Q: An exposed tryptophan sits just before the paired cysteines of thioredoxin's redox motif. This thioredoxin, from Laurasiatheria, is the target of an 89-residue minibinder.

Target: MELLEVDLVKAILSKEEFELALKEAGERLVAVDFSATWCGPCRTIKPLFRSLSLKYEDVVFLEVDADECEELLRDLEIICIPTFQFYKNEEKVGEFCGAVKEKLEAIIAELK

Starting binder: GYSLEEAERQIDKMLLEALQIPRIMGASASIEVTPKGRRYANFTLHILKPGEKEPSPHELPAFLPEKFADFEYFKRRALRIFREYVASQ

Here is the predicted structure of the unmutated complex.
């Protein structure tokens, strides 16, 4: 009865881990999912995010829980979830909020 | 922070502003409480899409007004998100 779940999404548990992950990614695109377990739209889009991590192995995929990383969300001024942010060379290159599957797919394909 | 009653009043005023956005024909909100006791707002916008005769409801992402002490700043950010969302429809 257990579902086998395979993906390359790294859970970020602190602002320090977030910053280190951005540094280690270098020139690779980093896609970040800011979400929470109580958020219905967040749960709806998460399977797509996970499948994209397997499709784009040259892109770094991170997830950040809003309840566990409050300081980070405050510093990044996240006002709604899910929010997706995209980074290259430690600089934000894209952002949108909402569980918009077509936009998530398109922006990753464009920015990779 | 603000009391629940103040949050509801401020959100009601924000919804009146949202109705000024082209193609938003209705707007509603609910304030929910997370398992950890934090408040968030869910918004539903009734949007008239190009070529359609009737508006349809669109549920937006969960909004976190308690993350900001200044409700005006939160409102400006949220209304910008509403405009961008409507433009994508």
């Amino acid at each position: 009865m257990e579902l086998l779940e395979v993906d390359l999404v790294k859970a970020i548990l602190s602002k320090e881990e977030f910053e280190l992950a951005l540094k280690e990614a270098g020139e690779r695109l980093v896609a970040v999912d800011f979400s929470a377990t109580w958020c219905g739209p967040c749960r709806t889009i998460k399977p797509l995010f996970r499948s994209l991590s397997l499709k784009y192995e040259d892109v770094v995929f991170l997830e950040v829980d809003a309840d566990e990383c409050e300081e980070l969300l405050r510093d990044l001024e996240i006002i709604c979830i899910p929010t997706f942010q995209f980074y290259k060379n430690e600089e934000k290159v894209g952002e949108f909020c909402g569980a918009v599957k077509e936009k998530l797919e398109a922006i990753i394909a464009e920015l990779k | 922070g603000y009391s629940l009653e103040e949050a509801e009043r401020q959100i009601d005023k924000m919804l009146l502003e949202a109705l000024q956005i082209p193609r938003i024909m209705g707007a509603s909100a609910s304030i929910e409480v997370t398992p950890k006791g934090r408040r968030y707002a869910n918004f539903t916008l009734h949007i008239l899409k190009p070529g359609e005769k009737e508006p349809s409801p669109h549920e937006l992402p969960a909004f976190l007004p308690e993350k900001f002490a200044d409700f005006e700043y939160f409102k400006r950010r949220a209304l910008r998100i509403f405009r961008e969302y409507v433009a994508s429809q």

How do the two meet?

A: Every structure and every effect on binding here comes from computation, with no experiment behind it. Binder T34 and Y40 rest against that tryptophan, target W38. Binder A62 and L64 form backbone hydrogen bonds with target I81 and I79 respectively, while the binder's second helix lies along target E77, I79 and C97.

Q: Is Y to K at position 73 deleterious to binding?

A: No, it is predicted to be advantageous. On the second helix, tyrosine's hydrogen bond to target E77 becomes a salt bridge, and a positive charge probably suits that carboxylate better. This variant becomes the running best.

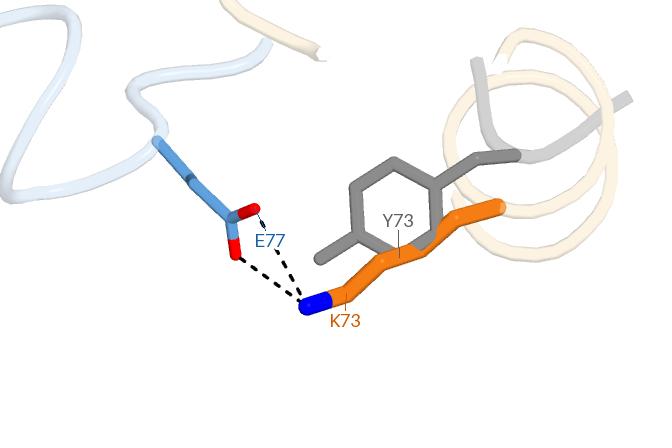
Y to K at position 73 beside target E77, with the old side chain gray, the new one orange and target residues blue. These views use one predicted model apiece and draw its polar contacts as dashes; a bond that most other predictions lack is treated as absent in the text.

Q: True or false: L to A at position 64, with A to R at position 78, makes a weaker binder.

A: True, it is predicted to be far weaker. Binder loop residue L64 touches target W38 and I79, while helical A78 only grazes target I79. The variant cannot be placed reliably, so the contacts don't reveal which edit matters.

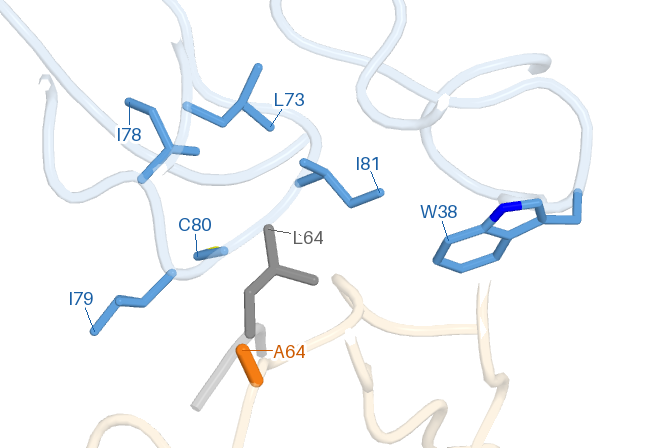
L to A at position 64, near target W38, I79 and I81.

Q: Say we engineer in P to Q at position 61 and K to L at position 67. Gain, loss, or no real change?

A: A large predicted loss. P61, on the binder's third strand, covers target C80, C97 and G98, and loop residue K67 meets target L73 and R74. Although leucine removes a positive charge near that arginine, the pair yields no dependable binding arrangement.

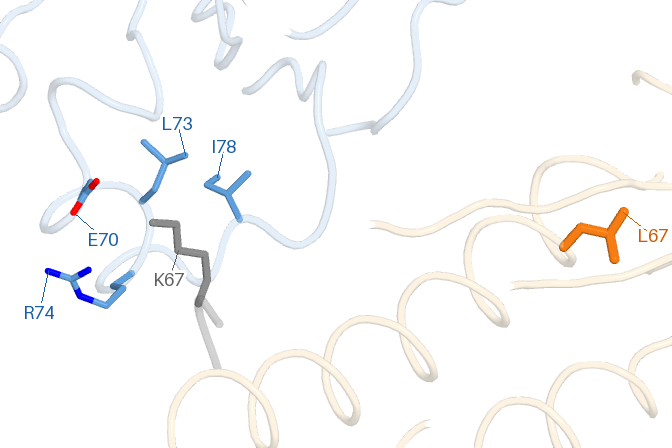
K to L at position 67, overlaid on the earlier pose, near target L73 and R74.

Q: What's the verdict on Y to M at position 40 with L to F at position 64?

A: Favourable: modelled binding improves greatly, and both edits carry forward. On the binder's second strand, M40 keeps tyrosine's contact with target W38, yet F64 has no lasting partner. The binder shifts, so that its P61 and F63 now make the backbone bonds to target I81 and I79. Binder P35 also reaches target W38, and binder E59 reaches target P41. This new strand alignment may explain the gain, though neither edit can take sole credit.

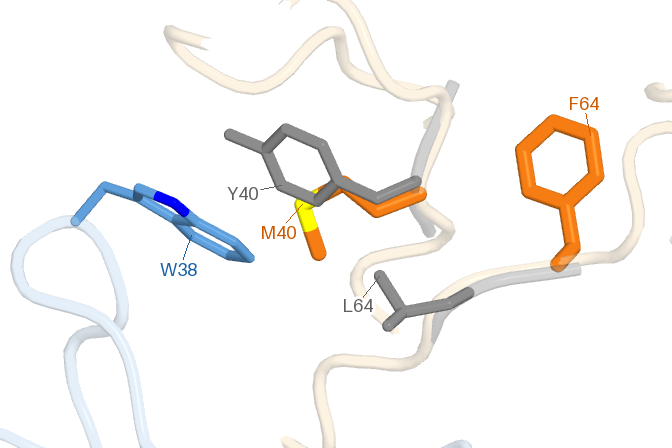
L to F at position 64 and Y to M at position 40 near target W38, with the old binder overlaid on the new pose.

Q: With P to A at position 35, F to M at position 63 and R to L at position 77, does the binder become less sticky?

A: Yes, far less sticky by prediction. In the running best, loop residue P35 touches target W38, strand residue F63 fits against target W38, A66 and I81, and helical R77 pairs with target E77. All three change together, and no trustworthy complex emerges to separate their effects.

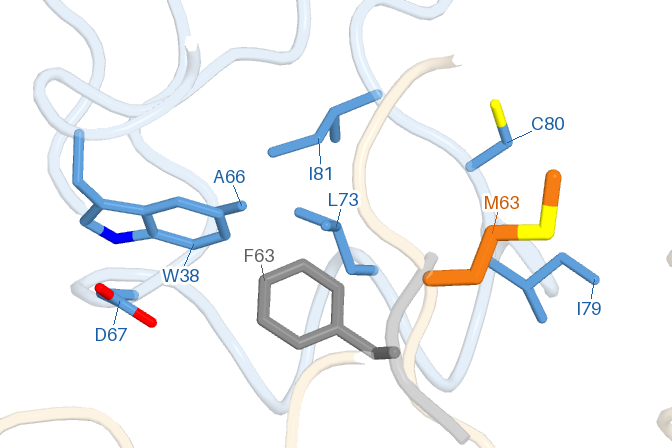
F to M at position 63, overlaid on the earlier pose, near target W38, A66 and I81.

Q: Would P to A at position 35 with I to Y at position 81 bind any differently from the running best?

A: Yes, it is expected to bind much more weakly. Binder I81 sits on the helix against target I79, C80 and C97. Tyrosine might fit poorly there, or alanine might loosen the loop beside target W38, but the variant's placement is too uncertain to tell.

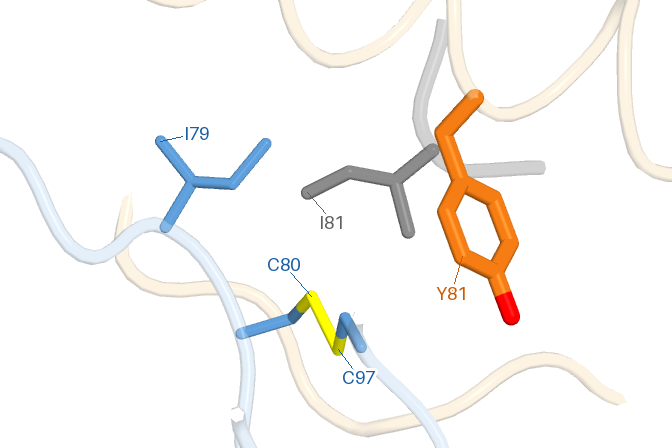
I to Y at position 81, beside target I79, C80 and C97.

Q: Is R to M at position 38 with K to E at position 73 deleterious?

A: Yes, severely so in the prediction. Binder R38, on the second strand, forms salt bridges with target D67 and E70, as binder K73 does with target E77. No reliable pose remains. Removing one positive charge and reversing another plausibly suits this acidic surface badly.

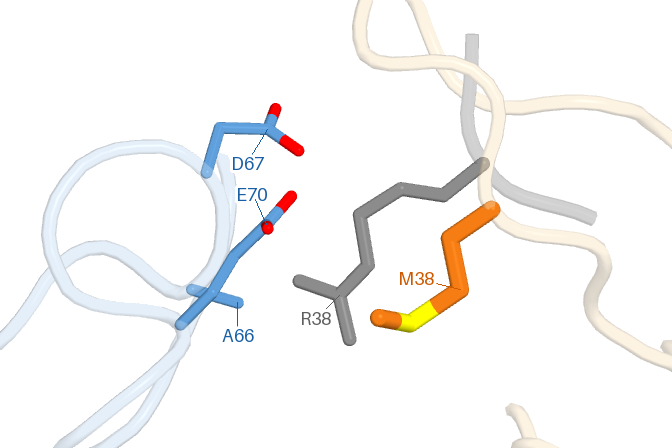
R to M at position 38, beside target A66, D67 and E70.

Q: True or false: M to Y at position 40 with K to R at position 73 weakens binding.

A: True, computed binding falls sharply. Binder Y40 still touches target W38, and binder R73 retains the salt bridge to target E77. However, the binder moves: its P61 loses the backbone bond to target I81, and its F63 leaves target W38. The cost may lie in that displaced strand.

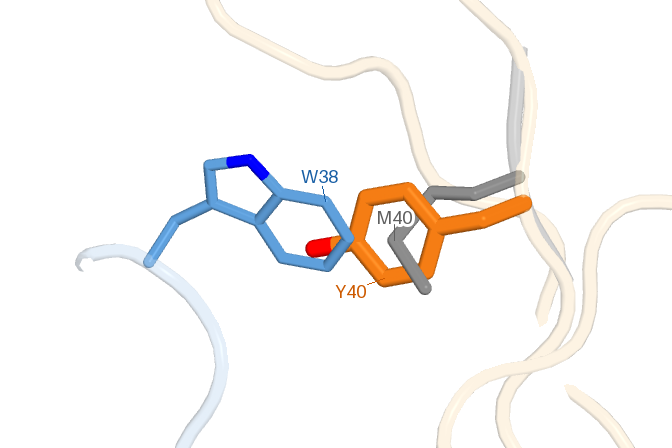
M to Y at position 40, beside target W38.

Q: Say we introduce P to F at position 61, I to N at position 81 and Y to F at position 85. Gain, loss, or no real change?

A: A predicted loss. Binder F61 keeps the backbone bond and adds target W38 and C39, while helical F85 meets target G98 and V100 as tyrosine does. Polar N81 on the binder gives up target I79, which may contribute, although this round doesn't isolate it.

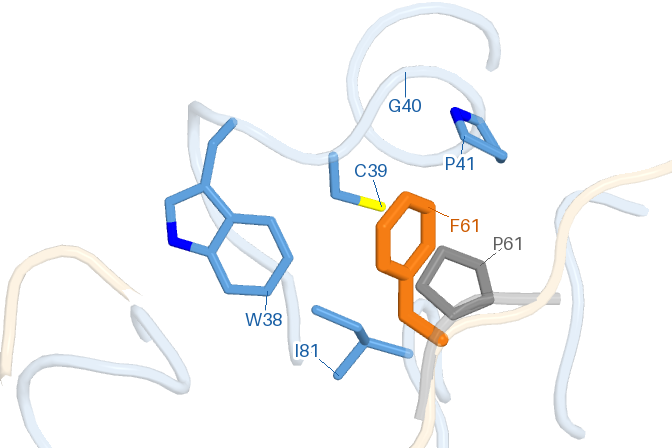
P to F at position 61, near target W38, C39, P41 and I81.

Q: What's the verdict on F to I at position 63?

A: Unfavourable, with far weaker predicted binding. Phenylalanine spans target W38, A66 and I81 and bonds through its backbone to target I79, whereas isoleucine merely brushes target I79 and C80. The binder slips, and its A62 replaces P61 as the backbone partner of target I81. A shorter, branched side chain apparently cannot hold the strand as the ring does.

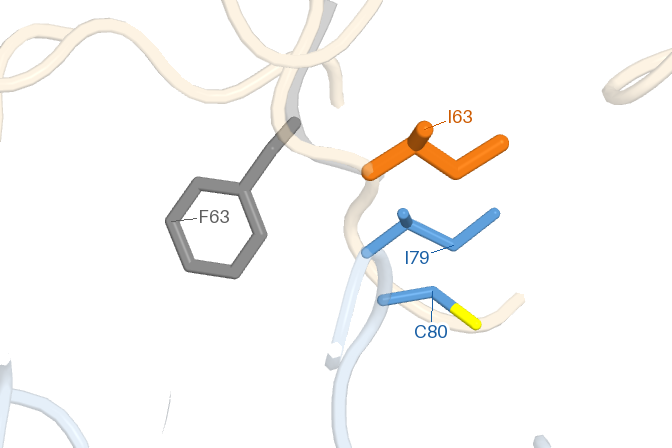
F to I at position 63 near target I79 and C80, with the old binder overlaid on the new pose.

Q: With K to Q at position 36 and K to V at position 73, is the binder less sticky?

A: Yes, it is modelled as much less sticky. Binder loop residue 36 touches target D67 either way, but short, uncharged valine loses the salt bridge to target E77. That seems the likelier cause, though the edits come together.

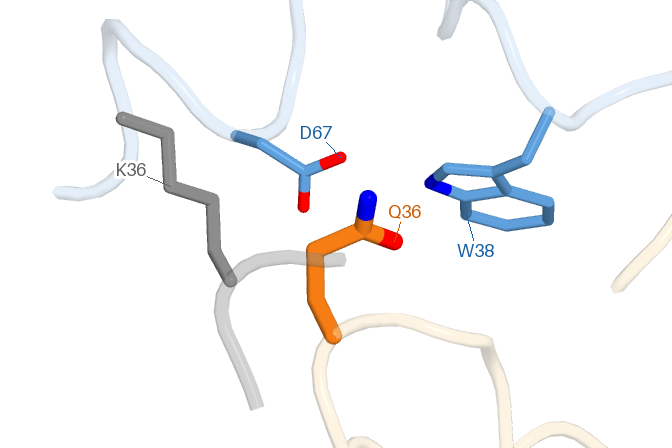
K to Q at position 36, near target W38 and D67.

Q: Would A to F at position 62, K to R at position 73 and S to D at position 88 leave binding any different?

A: Yes, predicted binding is stronger, and all three join the running best. On the binder's third strand, F62 settles against target I79 and C80, which alanine hardly reaches. Binder R73 stays paired with target E77. Near the helix's end, D88 keeps serine's contact with target V100 and adds a salt bridge to target K103. Fuller packing and the new charge pair could both help, even as binder R38 loses its bridge to target E70.

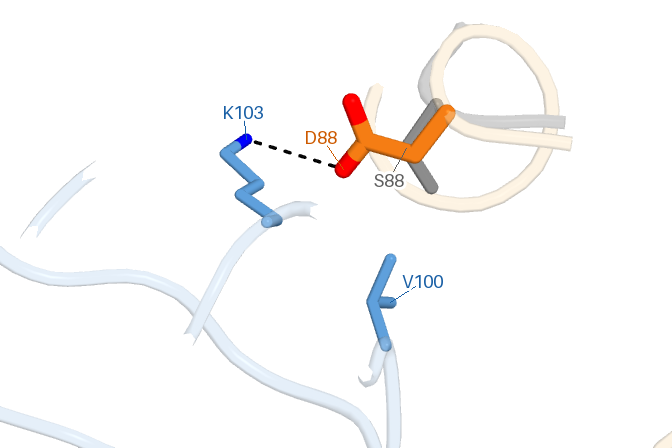
S to D at position 88, beside target V100 and K103.

Q: Are M to Y at position 40, R to K at position 73 and Y to F at position 85 deleterious together?

A: No, they are predicted to be neutral, so the running best stands. Each position keeps its target partners: W38 for 40, E77 for 73, and G98 and V100 for 85. Binder Y40 also appears in an earlier large loss, so its effect may depend on the surrounding sequence.

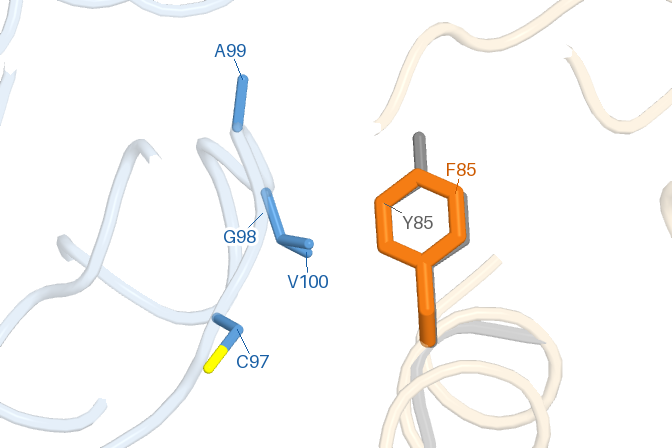
Y to F at position 85, beside target G98 and V100.

Q: True or false: F to L at position 62 makes a weaker binder.

A: False; computed binding barely shifts, and phenylalanine stays. Leucine loses target I79 but still covers target C80, suggesting that a sizeable nonpolar side chain serves here without a ring.

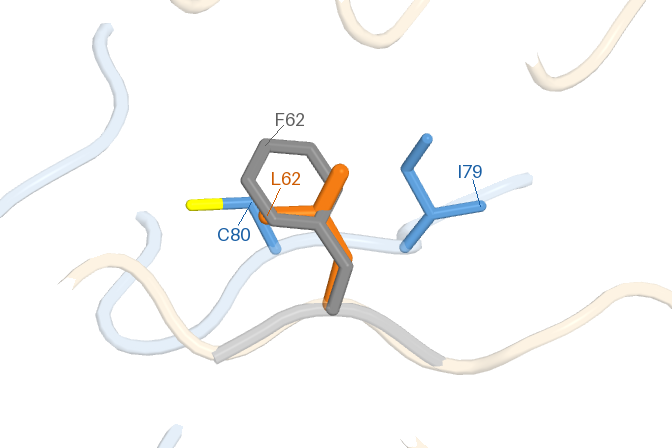
F to L at position 62, beside target I79 and C80.

Q: Say we put in P to Y at position 35, M to I at position 40 and I to W at position 81. Gain, loss, or no real change?

A: No real change is predicted, and none is kept. Binder Y35 trades target W38 for D67, while binder I40 stays on the tryptophan. Binder W81 retains isoleucine's partners and adds target E95 and F96, so a wider footprint need not bring a gain.

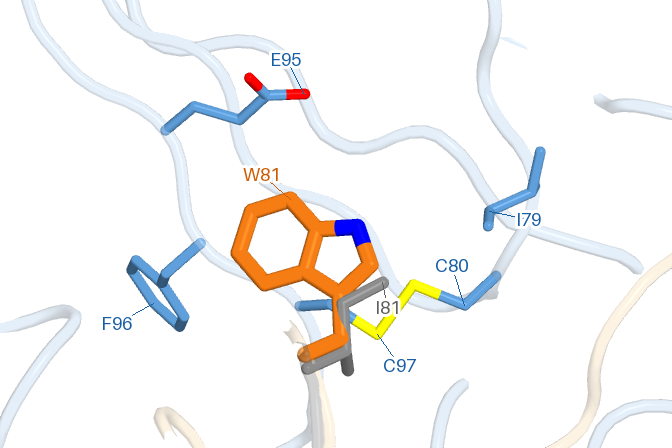
I to W at position 81, near target I79, C80, E95, F96 and C97.

Q: What's the verdict on R to W at position 77 with Y to W at position 85?

A: Unfavourable, with much weaker binding expected. Binder W77 still lies against target E77 and I79 but lacks arginine's hydrogen bond to the E77 backbone. Binder W85 keeps target G98 and loses V100. Either bulky ring could be spoiling the helix's fit.

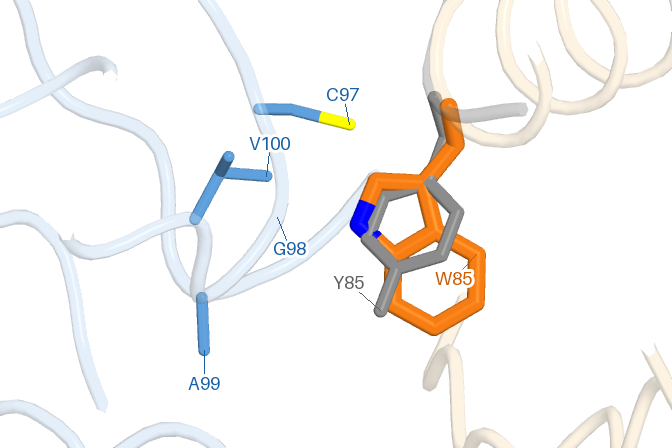
Y to W at position 85, near target G98 and V100.

Q: With M to Y at position 40, H to L at position 46 and V to I at position 86, does the binder become less sticky?

A: No, it is modelled as about equally sticky, leaving the running best unchanged. Tyrosine again covers target W38. Binder positions 46, on the second strand, and 86, on the helix, make no persistent target contact before or after.

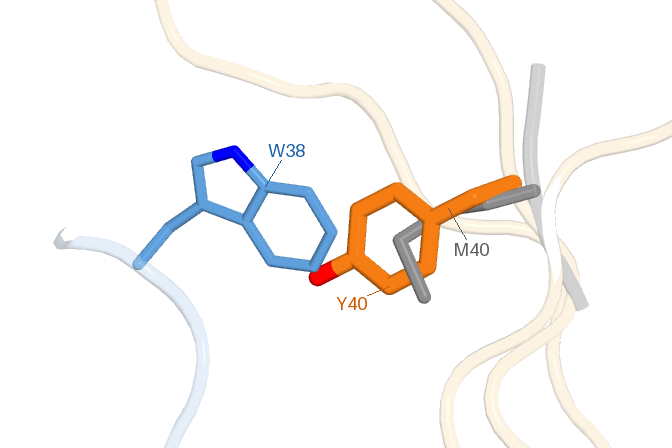
M to Y at position 40, next to target W38.

Q: Would K to L at position 36 leave binding any different?

A: No, essentially no different by prediction, so lysine stays. Both side chains lean on target D67, which suggests this loop contact doesn't depend on charge.

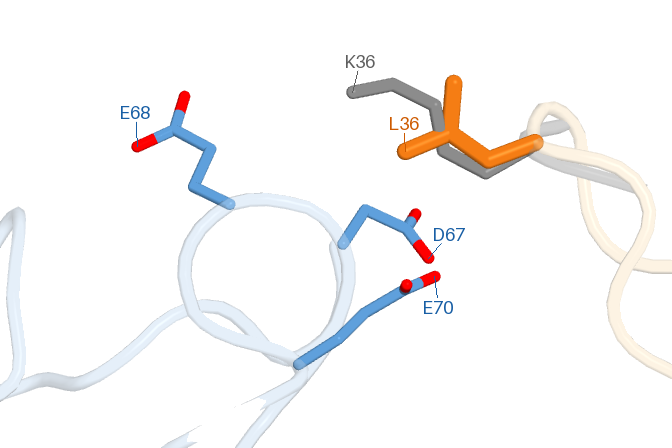
K to L at position 36, near target D67, E68 and E70.

Q: Is N to I at position 42 with F to Y at position 63 deleterious?

A: No, the pair is computed to be neutral and isn't adopted. On the binder's second strand, I42 just skims target W38, where asparagine has no stable contact. Binder Y63 loses target W38 and A66 but keeps I79, I81 and the backbone bond, consistent with an aromatic ring steadying the strand.

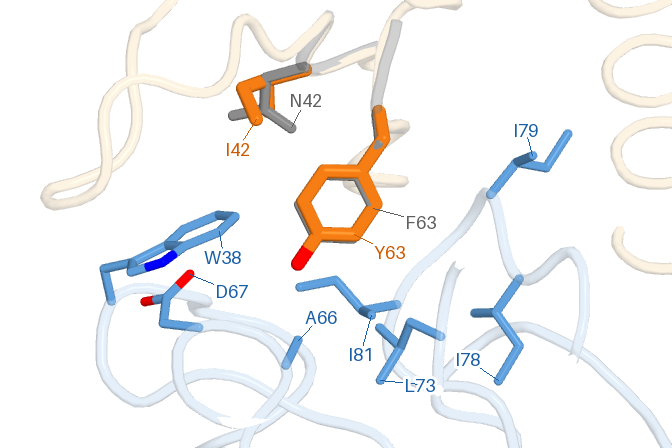
F to Y at position 63 and N to I at position 42, near target W38, A66, I79 and I81.

Q: Which design comes out best overall?

A: The one carrying M40, F62, F64, R73 and D88, which is predicted to bind far better than the start.

Its sequence: GYSLEEAERQIDKMLLEALQIPRIMGASASIEVTPKGRRMANFTLHILKPGEKEPSPHELPFFFPEKFADFERFKRRALRIFREYVADQ

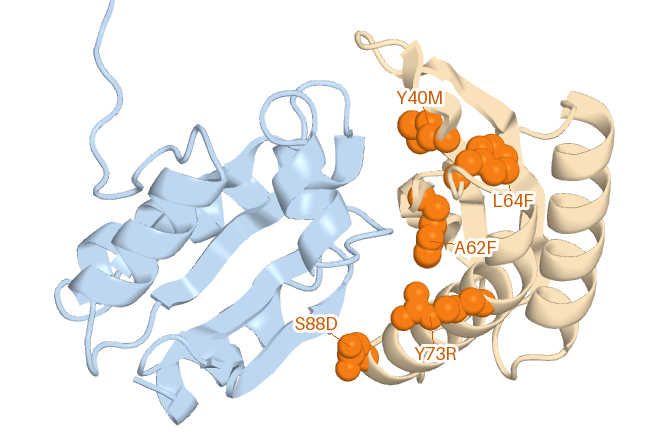
The whole final complex, with the target pale blue, the binder pale orange and side chains that differ from the start as orange spheres.

Q: What does this target want from a binder?

A: The predictions favour a strand whose positions 61 and 63 form backbone bonds with target I81 and I79, with an aromatic residue at 63 and a substantial nonpolar one at 62. That alignment arrives with binder M40 and F64 together, although in the final design's context tyrosine or isoleucine at 40 also covers target W38.

Along the binder's helix, they favour lysine or arginine at 73 for target E77, arginine at 77 for that residue's backbone, and a hydrophobic side chain at 81 over target I79, C80 and C97. Tyrosine or phenylalanine at 85 meets target G98 and V100, and aspartate at 88 pairs with target K103. Several of these preferences rest on combined edits.

The clearest thing to avoid is isoleucine at 63. With less certainty, the predictions also argue against glutamate or valine at 73, asparagine or tyrosine at 81, and tryptophans at 77 and 85 together.